Design review of a nanobody against succinoglycan biosynthesis protein ExoI

Target, ExoI from the Sinorhizobium/Ensifer group: MRIAMAVLTCLVLPHGATAAEPVVGTASVIDGDTIEIGGQRIQLNGVDAPEKWHVCLDESGADYRCGAESASALAAFLSASRPTRCEFVGRDRHGRPKGTCFRADGMDVNRWLVETGNAVDRETHGNGLYASAQEIARSAGAGIWRGQIDSGSR

Starting nanobody: QVQLVESGGGLVQAGGSLRLSCAASGFTSSIDAVYWYRQAPGKEREWVAAINAGTGSPRYADSVKGRFTISRDNAKNTVYLQMNSLKPEDTAVYYCNVDLEGGIPFENPYWGQGTQVTVSA

In silico complex, binder last:
Amino acid sequence: MRIAMAVLTCLVLPHGATAAEPVVGTASVIDGDTIEIGGQRIQLNGVDAPEKWHVCLDESGADYRCGAESASALAAFLSASRPTRCEFVGRDRHGRPKGTCFRADGMDVNRWLVETGNAVDRETHGNGLYASAQEIARSAGAGIWRGQIDSGSR
Amino acid sequence: QVQLVESGGGLVQAGGSLRLSCAASGFTSSIDAVYWYRQAPGKEREWVAAINAGTGSPRYADSVKGRFTISRDNAKNTVYLQMNSLKPEDTAVYYCNVDLEGGIPFENPYWGQGTQVTVSA
Repeated sequence: MRIAMAVLTCLVLPHGATAAEPVVGTASVIDGDTIEIGGQRIQLNGVDAPEKWHVCLDESGADYRCGAESASALAAFLSASRPTRCEFVGRDRHGRPKGTCFRADGMDVNRWLVETGNAVDRETHGNGLYASAQEIARSAGAGIWRGQIDSGSR
Repeated sequence: QVQLVESGGGLVQAGGSLRLSCAASGFTSSIDAVYWYRQAPGKEREWVAAINAGTGSPRYADSVKGRFTISRDNAKNTVYLQMNSLKPEDTAVYYCNVDLEGGIPFENPYWGQGTQVTVSA
């Protein structure tokens, strides 16, 4: 009496969690938290940059165009390591695509913006994706925070 | 409970003058700076003038320099924008806004309804 033992191999199928394809290319900067690649405008997820027309205080208490400065810093940062790769993470309530973007060298663009004080964490009350990056920028007086450090410390 | 209230707008002929007021109340943090912005129909909002609350130093956009004067009355917690030699291109809704000590520098939710300035040719 021969009992054939069938070995049942349980195949674990990979999770099919493919969202929209990444967008890769040379980015042009629309403003401090919006870029365009191949005709597609992408909101940088989880961050909020000053509007181009916004002014802030510098460390001497003088005004400067912080929105224009943030956009300029983003453009310089992206141009230093091409191409830019954006992974879609959803759409805002107006249907605009949101992304997490990286330089060719692997640097996280969204985090860099906040960590250098060119944008803030969109959840400004401490529960956002970039809360720790924001605290680094704030305590260093980086970018838009440079007027706060001098005003508050005096 | 925090409020910013703009007033003093109106209709004026080119070459005329207006004085706008920004009254602030209900703030628990110190105000670091006060700004005036304006927005014409179909245009982006633009910065006009600022005053540092600590030093009293005023700053102006190039388009208004020499014609507008920002000042404050510490006793009334009010900031003024004296607008002289008005031009039709100064026609806009004028808004004030503040930076608060310890706040996020450009993230200030406190905007009033604004005050309309209309300059006729």

Numbering runs sequentially along each chain and follows no antibody scheme. The nanobody's CDR3 lies against a largely nonpolar target patch of Ala49, Pro50, His54, Val120, Ile144 and Trp145, bordered by Asp48 and Gln148. CDR1, CDR2 and the framework cover target Trp53, Val55, Leu57 and Asp63.

Every structure and outcome here is a computed view of the interface, and none is a laboratory measurement. All mutations are in the binder, and each mutant is compared with its parent, the best design up to that point.

1. Tyr35Gly, Gly102Thr and Ile104Val alter a CDR1 ring on target Val55, a CDR3 glycine grazing target Gln148, and a CDR3 side chain against target Val120 and Trp145. Following these mutations, the complex shows severely impaired predicted binding. No reliable pose emerges. Two packing side chains shrink together, so lost nonpolar contact is a plausible cause.

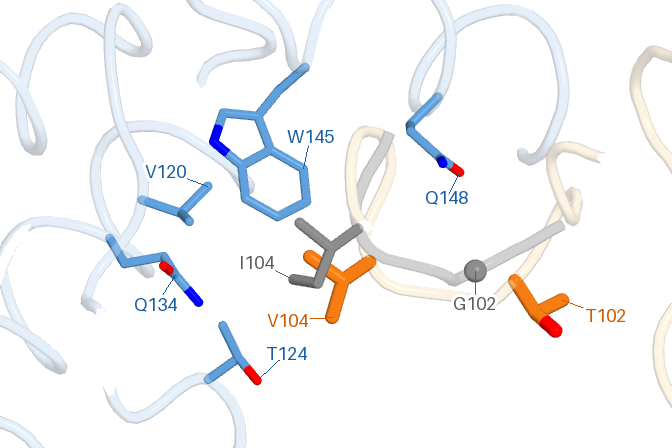
Ile104Val and Gly102Thr are overlaid on the parent's pose, with old side chains gray, new ones orange, and target residues, including Val120, Trp145 and Gln148, blue. The close-ups each come from a single predicted structure, whose polar contacts are dashed; the text follows the consensus of the predictions, so the two can differ.

2. Ala33Tyr enlarges a CDR1 residue resting on target Leu57, and Ile104Thr changes the contact with target Val120 and Trp145. The computed call is binding much weakened relative to the parent. The model cannot place this nanobody with confidence. Tyrosine may crowd Leu57, or threonine may be too small and polar for its nonpolar neighbours.

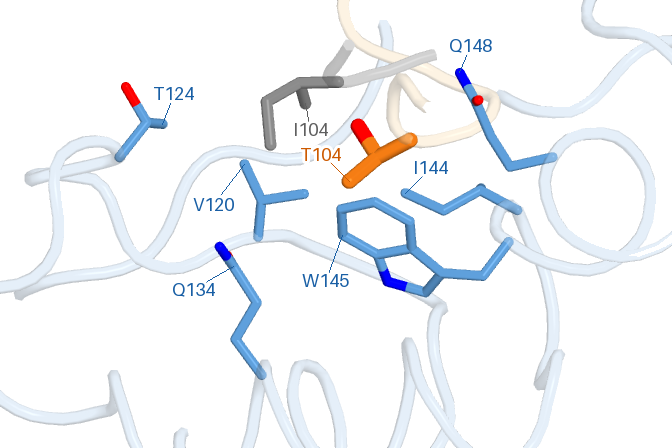
Ile104Thr is overlaid on the parent's pose near target Val120, Ile144 and Trp145.

3. Asp32Arg and Glu107Arg reverse two charges: CDR1 Asp32 skims target Leu57, Gln148 and Ser151, while CDR3 Glu107 sits near target Asp48. Per the model, the pair probably boosts affinity, and this mutant becomes the parent. Arg107 forms a salt bridge with Asp48, contacts target Val120 and hydrogen-bonds to the backbone of target Arg122. Arg32 meets Leu57 and bonds to the backbone of target Gly147. Turning repulsion into attraction likely helps, although both mutations add contacts.

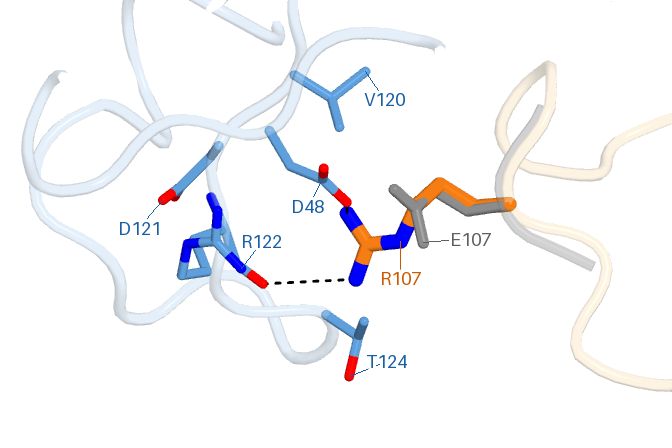
Glu107Arg is shown with target Asp48, Val120 and Arg122.

4. Val34Ile in CDR1 and Ser57Tyr in CDR2 replace residues with no lasting target contact. With both, the modelled complex seems about as tightly bound, and the parent stays. Neither new side chain engages the target, which probably explains why the added bulk matters little.

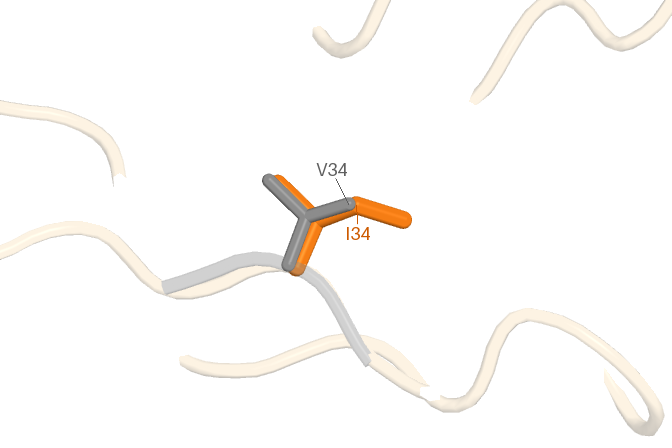
Val34Ile is shown with no target residue near enough to draw.

5. Ala33Gln, Thr55Asn and Gly103Asp change the contact with target Leu57, a CDR2 residue without a steady partner, and a CDR3 glycine brushing target Trp145 and Gln148. This mutant is predicted to bind more tightly than the parent and replaces it. Gln33 keeps Leu57, and the Asp103 backbone hydrogen-bonds to Gln148. Elsewhere, binder Arg59 gains a salt bridge to target Asp63, while binder Arg32 leaves Leu57. The polar links may account for the gain, but no single mutation can take credit.

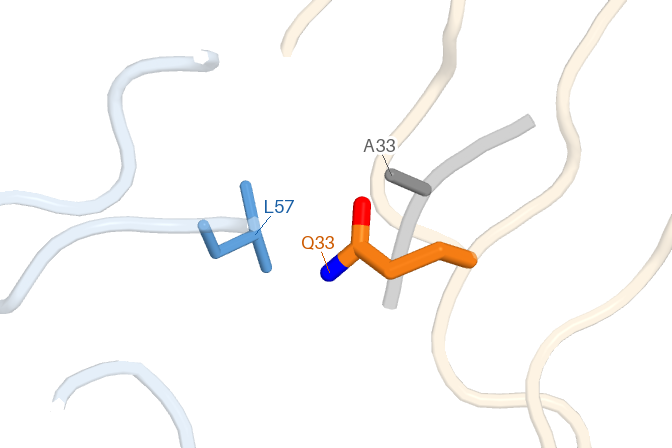
Ala33Gln is shown beside target Leu57.

6. Gln33Lys and Tyr35Leu change the contacts with target Leu57 and Val55, and Glu101Gln neutralizes a CDR3 residue just reaching target Ser151. When they are introduced, the predicted complex is far weaker. Its pose is uncertain. A charge beside Leu57, or loss of the flat ring over Val55, could spoil the fit to this nonpolar strand.

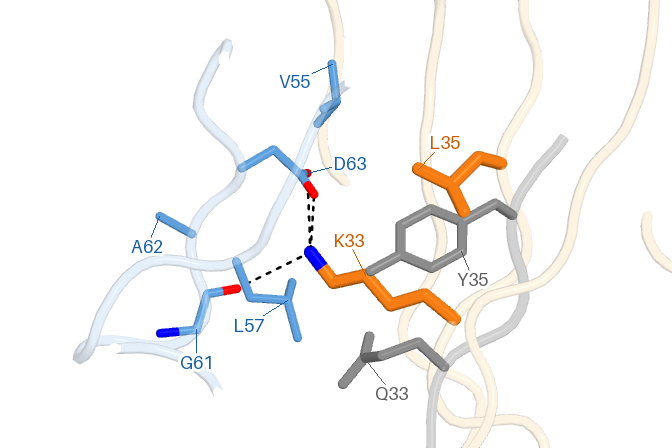
Gln33Lys and Tyr35Leu are shown with target Val55, Leu57 and Asp63.

7. Asp103Asn neutralizes the residue whose backbone bonds to target Gln148, and Pro105Met replaces a CDR3 ring lying against target Ile144, Trp145 and Gln148. Following these mutations, the complex shows improved predicted binding, and both carry forward. Asn103 keeps its bond. Met105 contacts target Cys56, Leu57 and Gln148 and adds its own backbone hydrogen bond to Gln148. Methionine offers nonpolar reach and a backbone NH that proline lacks, though removing the charge at 103 may also help.

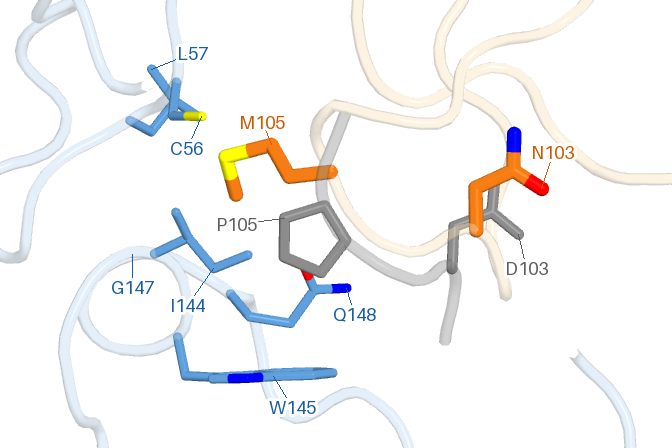
Pro105Met and Asp103Asn are shown with target Cys56, Leu57, Trp145 and Gln148.

8. Arg32Asn, Arg59Ile and Ile104His alter a glancing contact with target Gln148, the CDR2 salt bridge to target Asp63, and the packing against target Val120 and Trp145. The computed call is binding greatly weakened relative to the parent. No dependable pose remains. Isoleucine cannot pair with Asp63, and histidine may be too polar for the nonpolar patch.

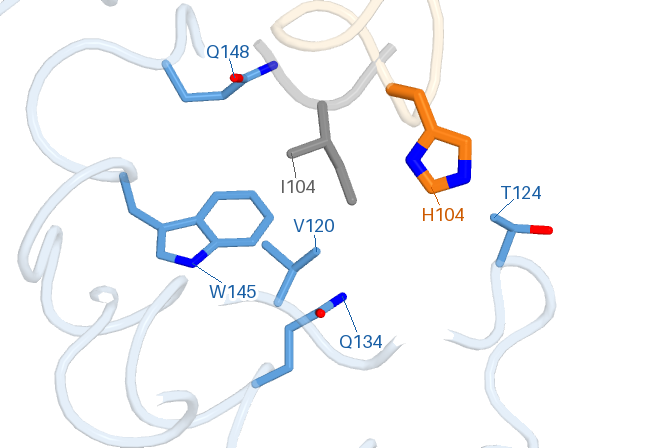
Ile104His is overlaid on the parent's pose near target Val120 and Trp145.

9. Arg59Pro replaces the partner of target Asp63, and Phe106Arg replaces the CDR3 ring seated among target Asp48, Ala49, Pro50, His54, Val120 and Ile144. Per the model, the pair probably lowers affinity sharply. The binding mode is unresolved. Burying a charge in that mostly nonpolar pocket is likely costly, while proline forfeits the salt bridge and may distort CDR2.

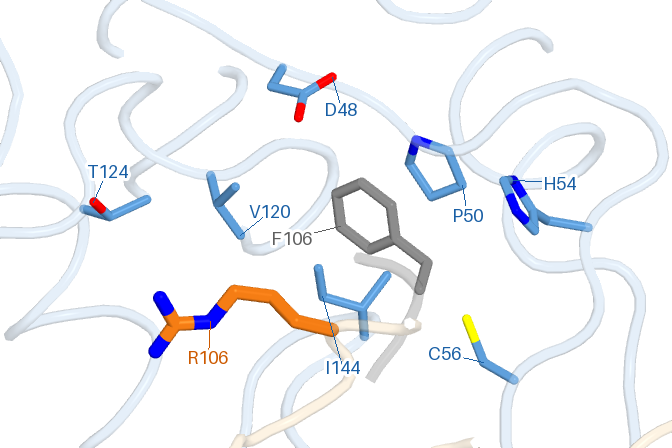
Phe106Arg is overlaid on the parent's pose near target Asp48, Pro50, His54 and Val120.

10. Arg59Lys changes the cation facing target Asp63. Arg107Phe replaces the residue that pairs with target Asp48, touches Val120 and now bonds to the target backbone at Asp121 and Arg122. With both, the modelled complex seems far more loosely bound. No trustworthy pose is found. Lysine keeps its charge whereas phenylalanine cannot make arginine's polar links, so position 107 is the likelier, unproven cause.

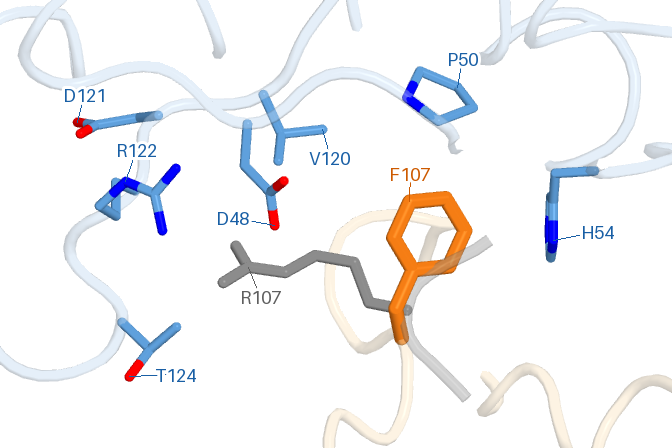
Arg107Phe is shown with target Asp48, Val120, Asp121 and Arg122.

11. Ile104Val shortens the side chain on target Val120 and Trp145, and Phe106Tyr adds a hydroxyl to the ring in the pocket by target Pro50. This mutant is expected to bind much less tightly than the parent. Val104 keeps only Val120, and Tyr106 leaves the pocket to hydrogen-bond with target Gln148. Binder Met105 loses its packing against Gln148, and binder Arg107 its bond to target Asp121. The vacated pocket suggests that CDR3 needs a close fit.

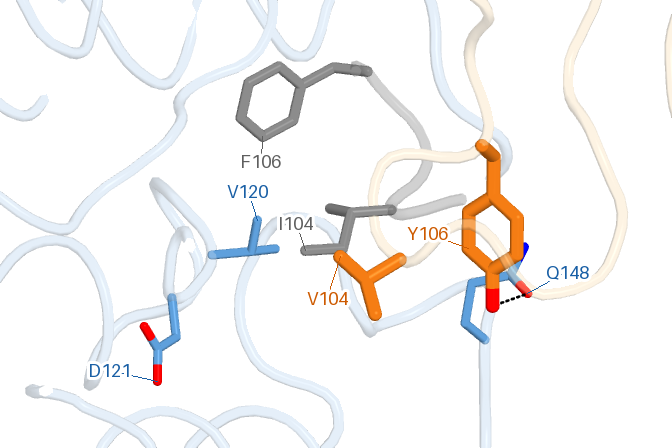
Phe106Tyr and Ile104Val are shown near target Val120, Asp121 and Gln148, with the parent overlaid on the new pose.

12. Tyr35Phe removes a hydroxyl from the ring on target Val55, while Phe106Tyr again adds one to the pocket ring. When they are introduced, the predicted complex is much weaker. Yet Phe35 retains Val55, and Tyr106 keeps the pocket contacts and gains a hydrogen bond to the backbone of target Asp48. The contacts do not explain the loss, though stripping water from the new hydroxyl could cost more than its bond repays.

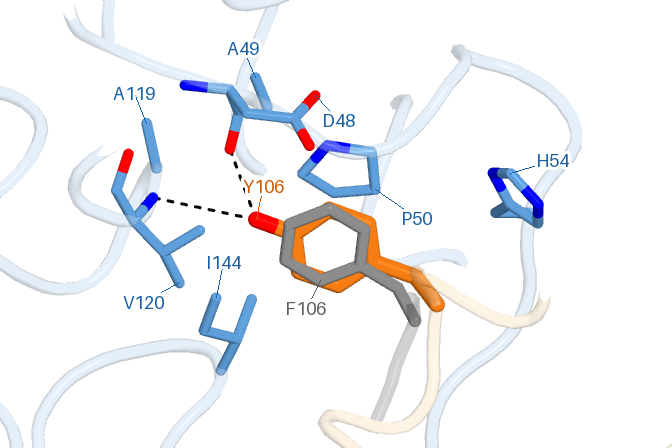
Phe106Tyr is shown among target Asp48, Pro50, His54, Val120 and Ile144.

13. Arg59Ile changes the residue paired with target Asp63, and Phe106Thr changes the ring among target Pro50, His54 and Val120. Following these mutations, the complex shows heavily impaired predicted binding. The model settles on no clear pose. The salt bridge cannot form, and threonine probably leaves much of the pocket empty.

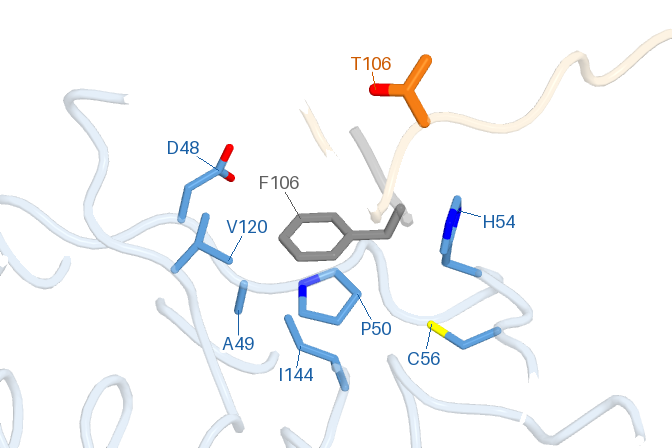
Phe106Thr is shown with target Pro50, His54, Val120 and Ile144.

14. Tyr35Val, Glu101Tyr and Asn103Asp alter the ring on target Val55, a residue now without steady contact, and a backbone partner of target Gln148. The computed call is binding far weaker than the parent's. The pose shifts: Val35 loses Val55, Tyr101 and Asp103 only graze the target, and binder Met105 loses its packing. Binder Arg32 gains bonds to the target backbone at Leu57 and Asp58, apparently too little compensation. An earlier parent tolerates Asp103, which points tentatively to the other mutations.

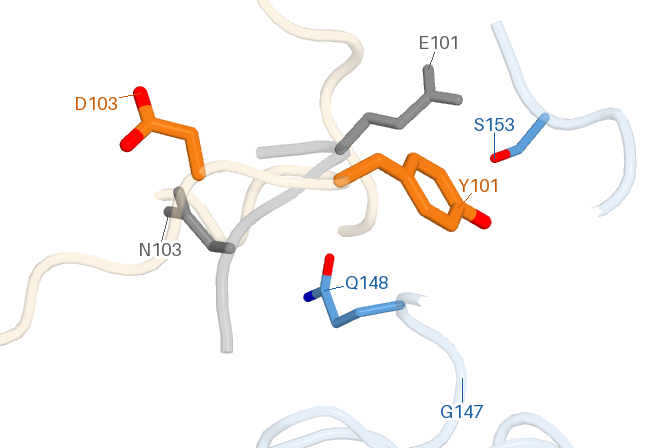
Glu101Tyr and Asn103Asp are shown near target Gly147 and Gln148, with the parent overlaid on the new pose.

15. Ile104Tyr and Met105Tyr replace the side chains on target Val120 and Trp145 and on target Cys56, Leu57 and Gln148, respectively. Per the model, the pair probably lowers affinity substantially. Tyr104 finds no stable contact, Tyr105 keeps only Gln148, and binder Asn103 loses its backbone bond. Adjacent tyrosines may be too bulky for the loop to seat.

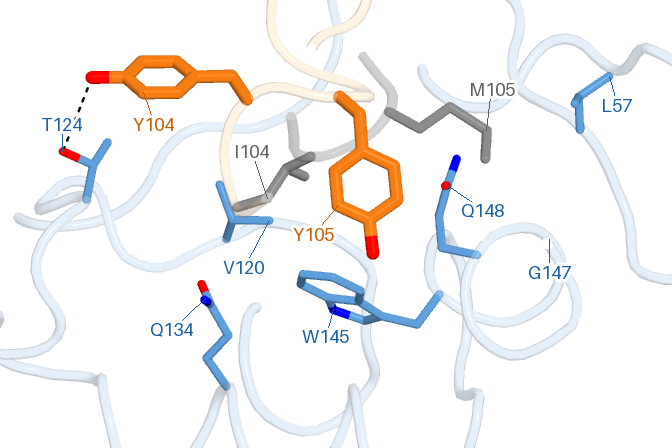
Ile104Tyr and Met105Tyr are shown with target Leu57, Val120, Trp145 and Gln148.

16. Gln33Glu charges the residue on target Leu57, and Met105Pro restores proline where methionine meets target Cys56, Leu57 and Gln148. With both, the modelled complex seems much more loosely bound. Glu33 keeps Leu57. Pro105 returns to target Ile144, Trp145 and Gln148 without the backbone bond, and binder Arg107 loses its bonds to the target backbone. This fits a preference for methionine, although the new charge may share the blame.

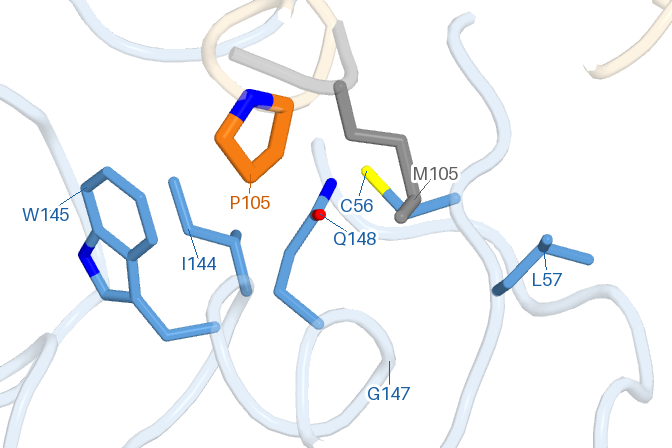
Met105Pro is shown with target Cys56, Leu57, Ile144, Trp145 and Gln148.

17. Asn103Thr changes a backbone partner of target Gln148, and Phe106Leu swaps the pocket ring for a branched side chain. This mutant is predicted to bind far less tightly than the parent. Thr103 merely brushes Gln148, and Leu106 keeps target Pro50, His54 and Val120 but misses Asp48, Ala49 and Ile144. Binder Met105 trades its packing partners for His54, while binder Arg107 gains a bond to target Gln134. An underfilled pocket and the lost backbone bond may both contribute.

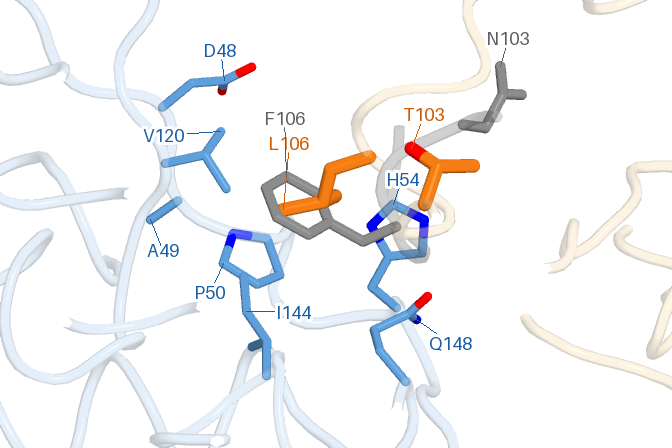
Phe106Leu and Asn103Thr are shown with target Pro50, His54, Val120 and Gln148.

The best design is mutant 7, which differs from the start by Asp32Arg, Ala33Gln, Thr55Asn, Gly103Asn, Pro105Met and Glu107Arg. It is predicted to bind far better than the starting nanobody, through a confidently modelled interface.

Final nanobody: QVQLVESGGGLVQAGGSLRLSCAASGFTSSIRQVYWYRQAPGKEREWVAAINAGNGSPRYADSVKGRFTISRDNAKNTVYLQMNSLKPEDTAVYYCNVDLEGNIMFRNPYWGQGTQVTVSA

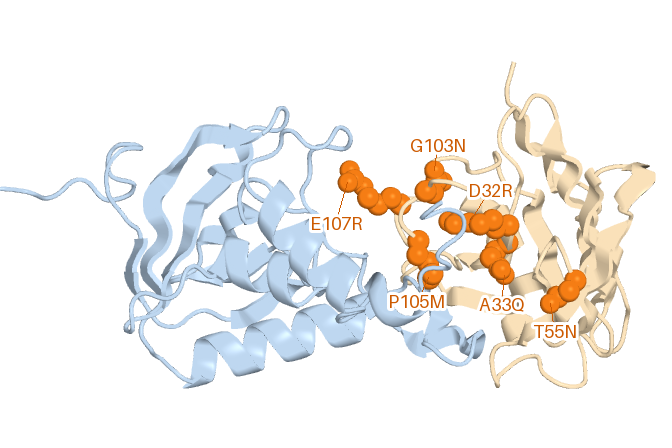
The whole final complex is shown with the target pale blue, the binder pale orange, and side chains that differ from the start as orange spheres.

The predictions favor a closely fitted nonpolar CDR3: Ile104 on target Val120 and Trp145, flexible Met105 reaching target Cys56 and Leu57, and Phe106 filling the pocket around target Pro50, His54 and Ile144. Around that core they favor positive charges facing the target's acids, with binder Arg107 at Asp48 and binder Arg59 at Asp63, plus backbone hydrogen bonds from binder positions 103 and 105 to target Gln148. Binder Gln33 covers target Leu57, and binder Tyr35 covers target Val55. Framework Tyr37, Arg45, Trp47 and Trp111 complete the interface around target Trp53 and Val55 but remain untested.

Because every mutant combines mutations, these preferences are inferences. The predictions argue against an acid near target Asp48, against giving up either salt-bridging arginine, and against replacing binder Tyr35, Ile104 or Phe106. Every mutant that changes one of those three fares far worse in the model, even when the substitution looks conservative.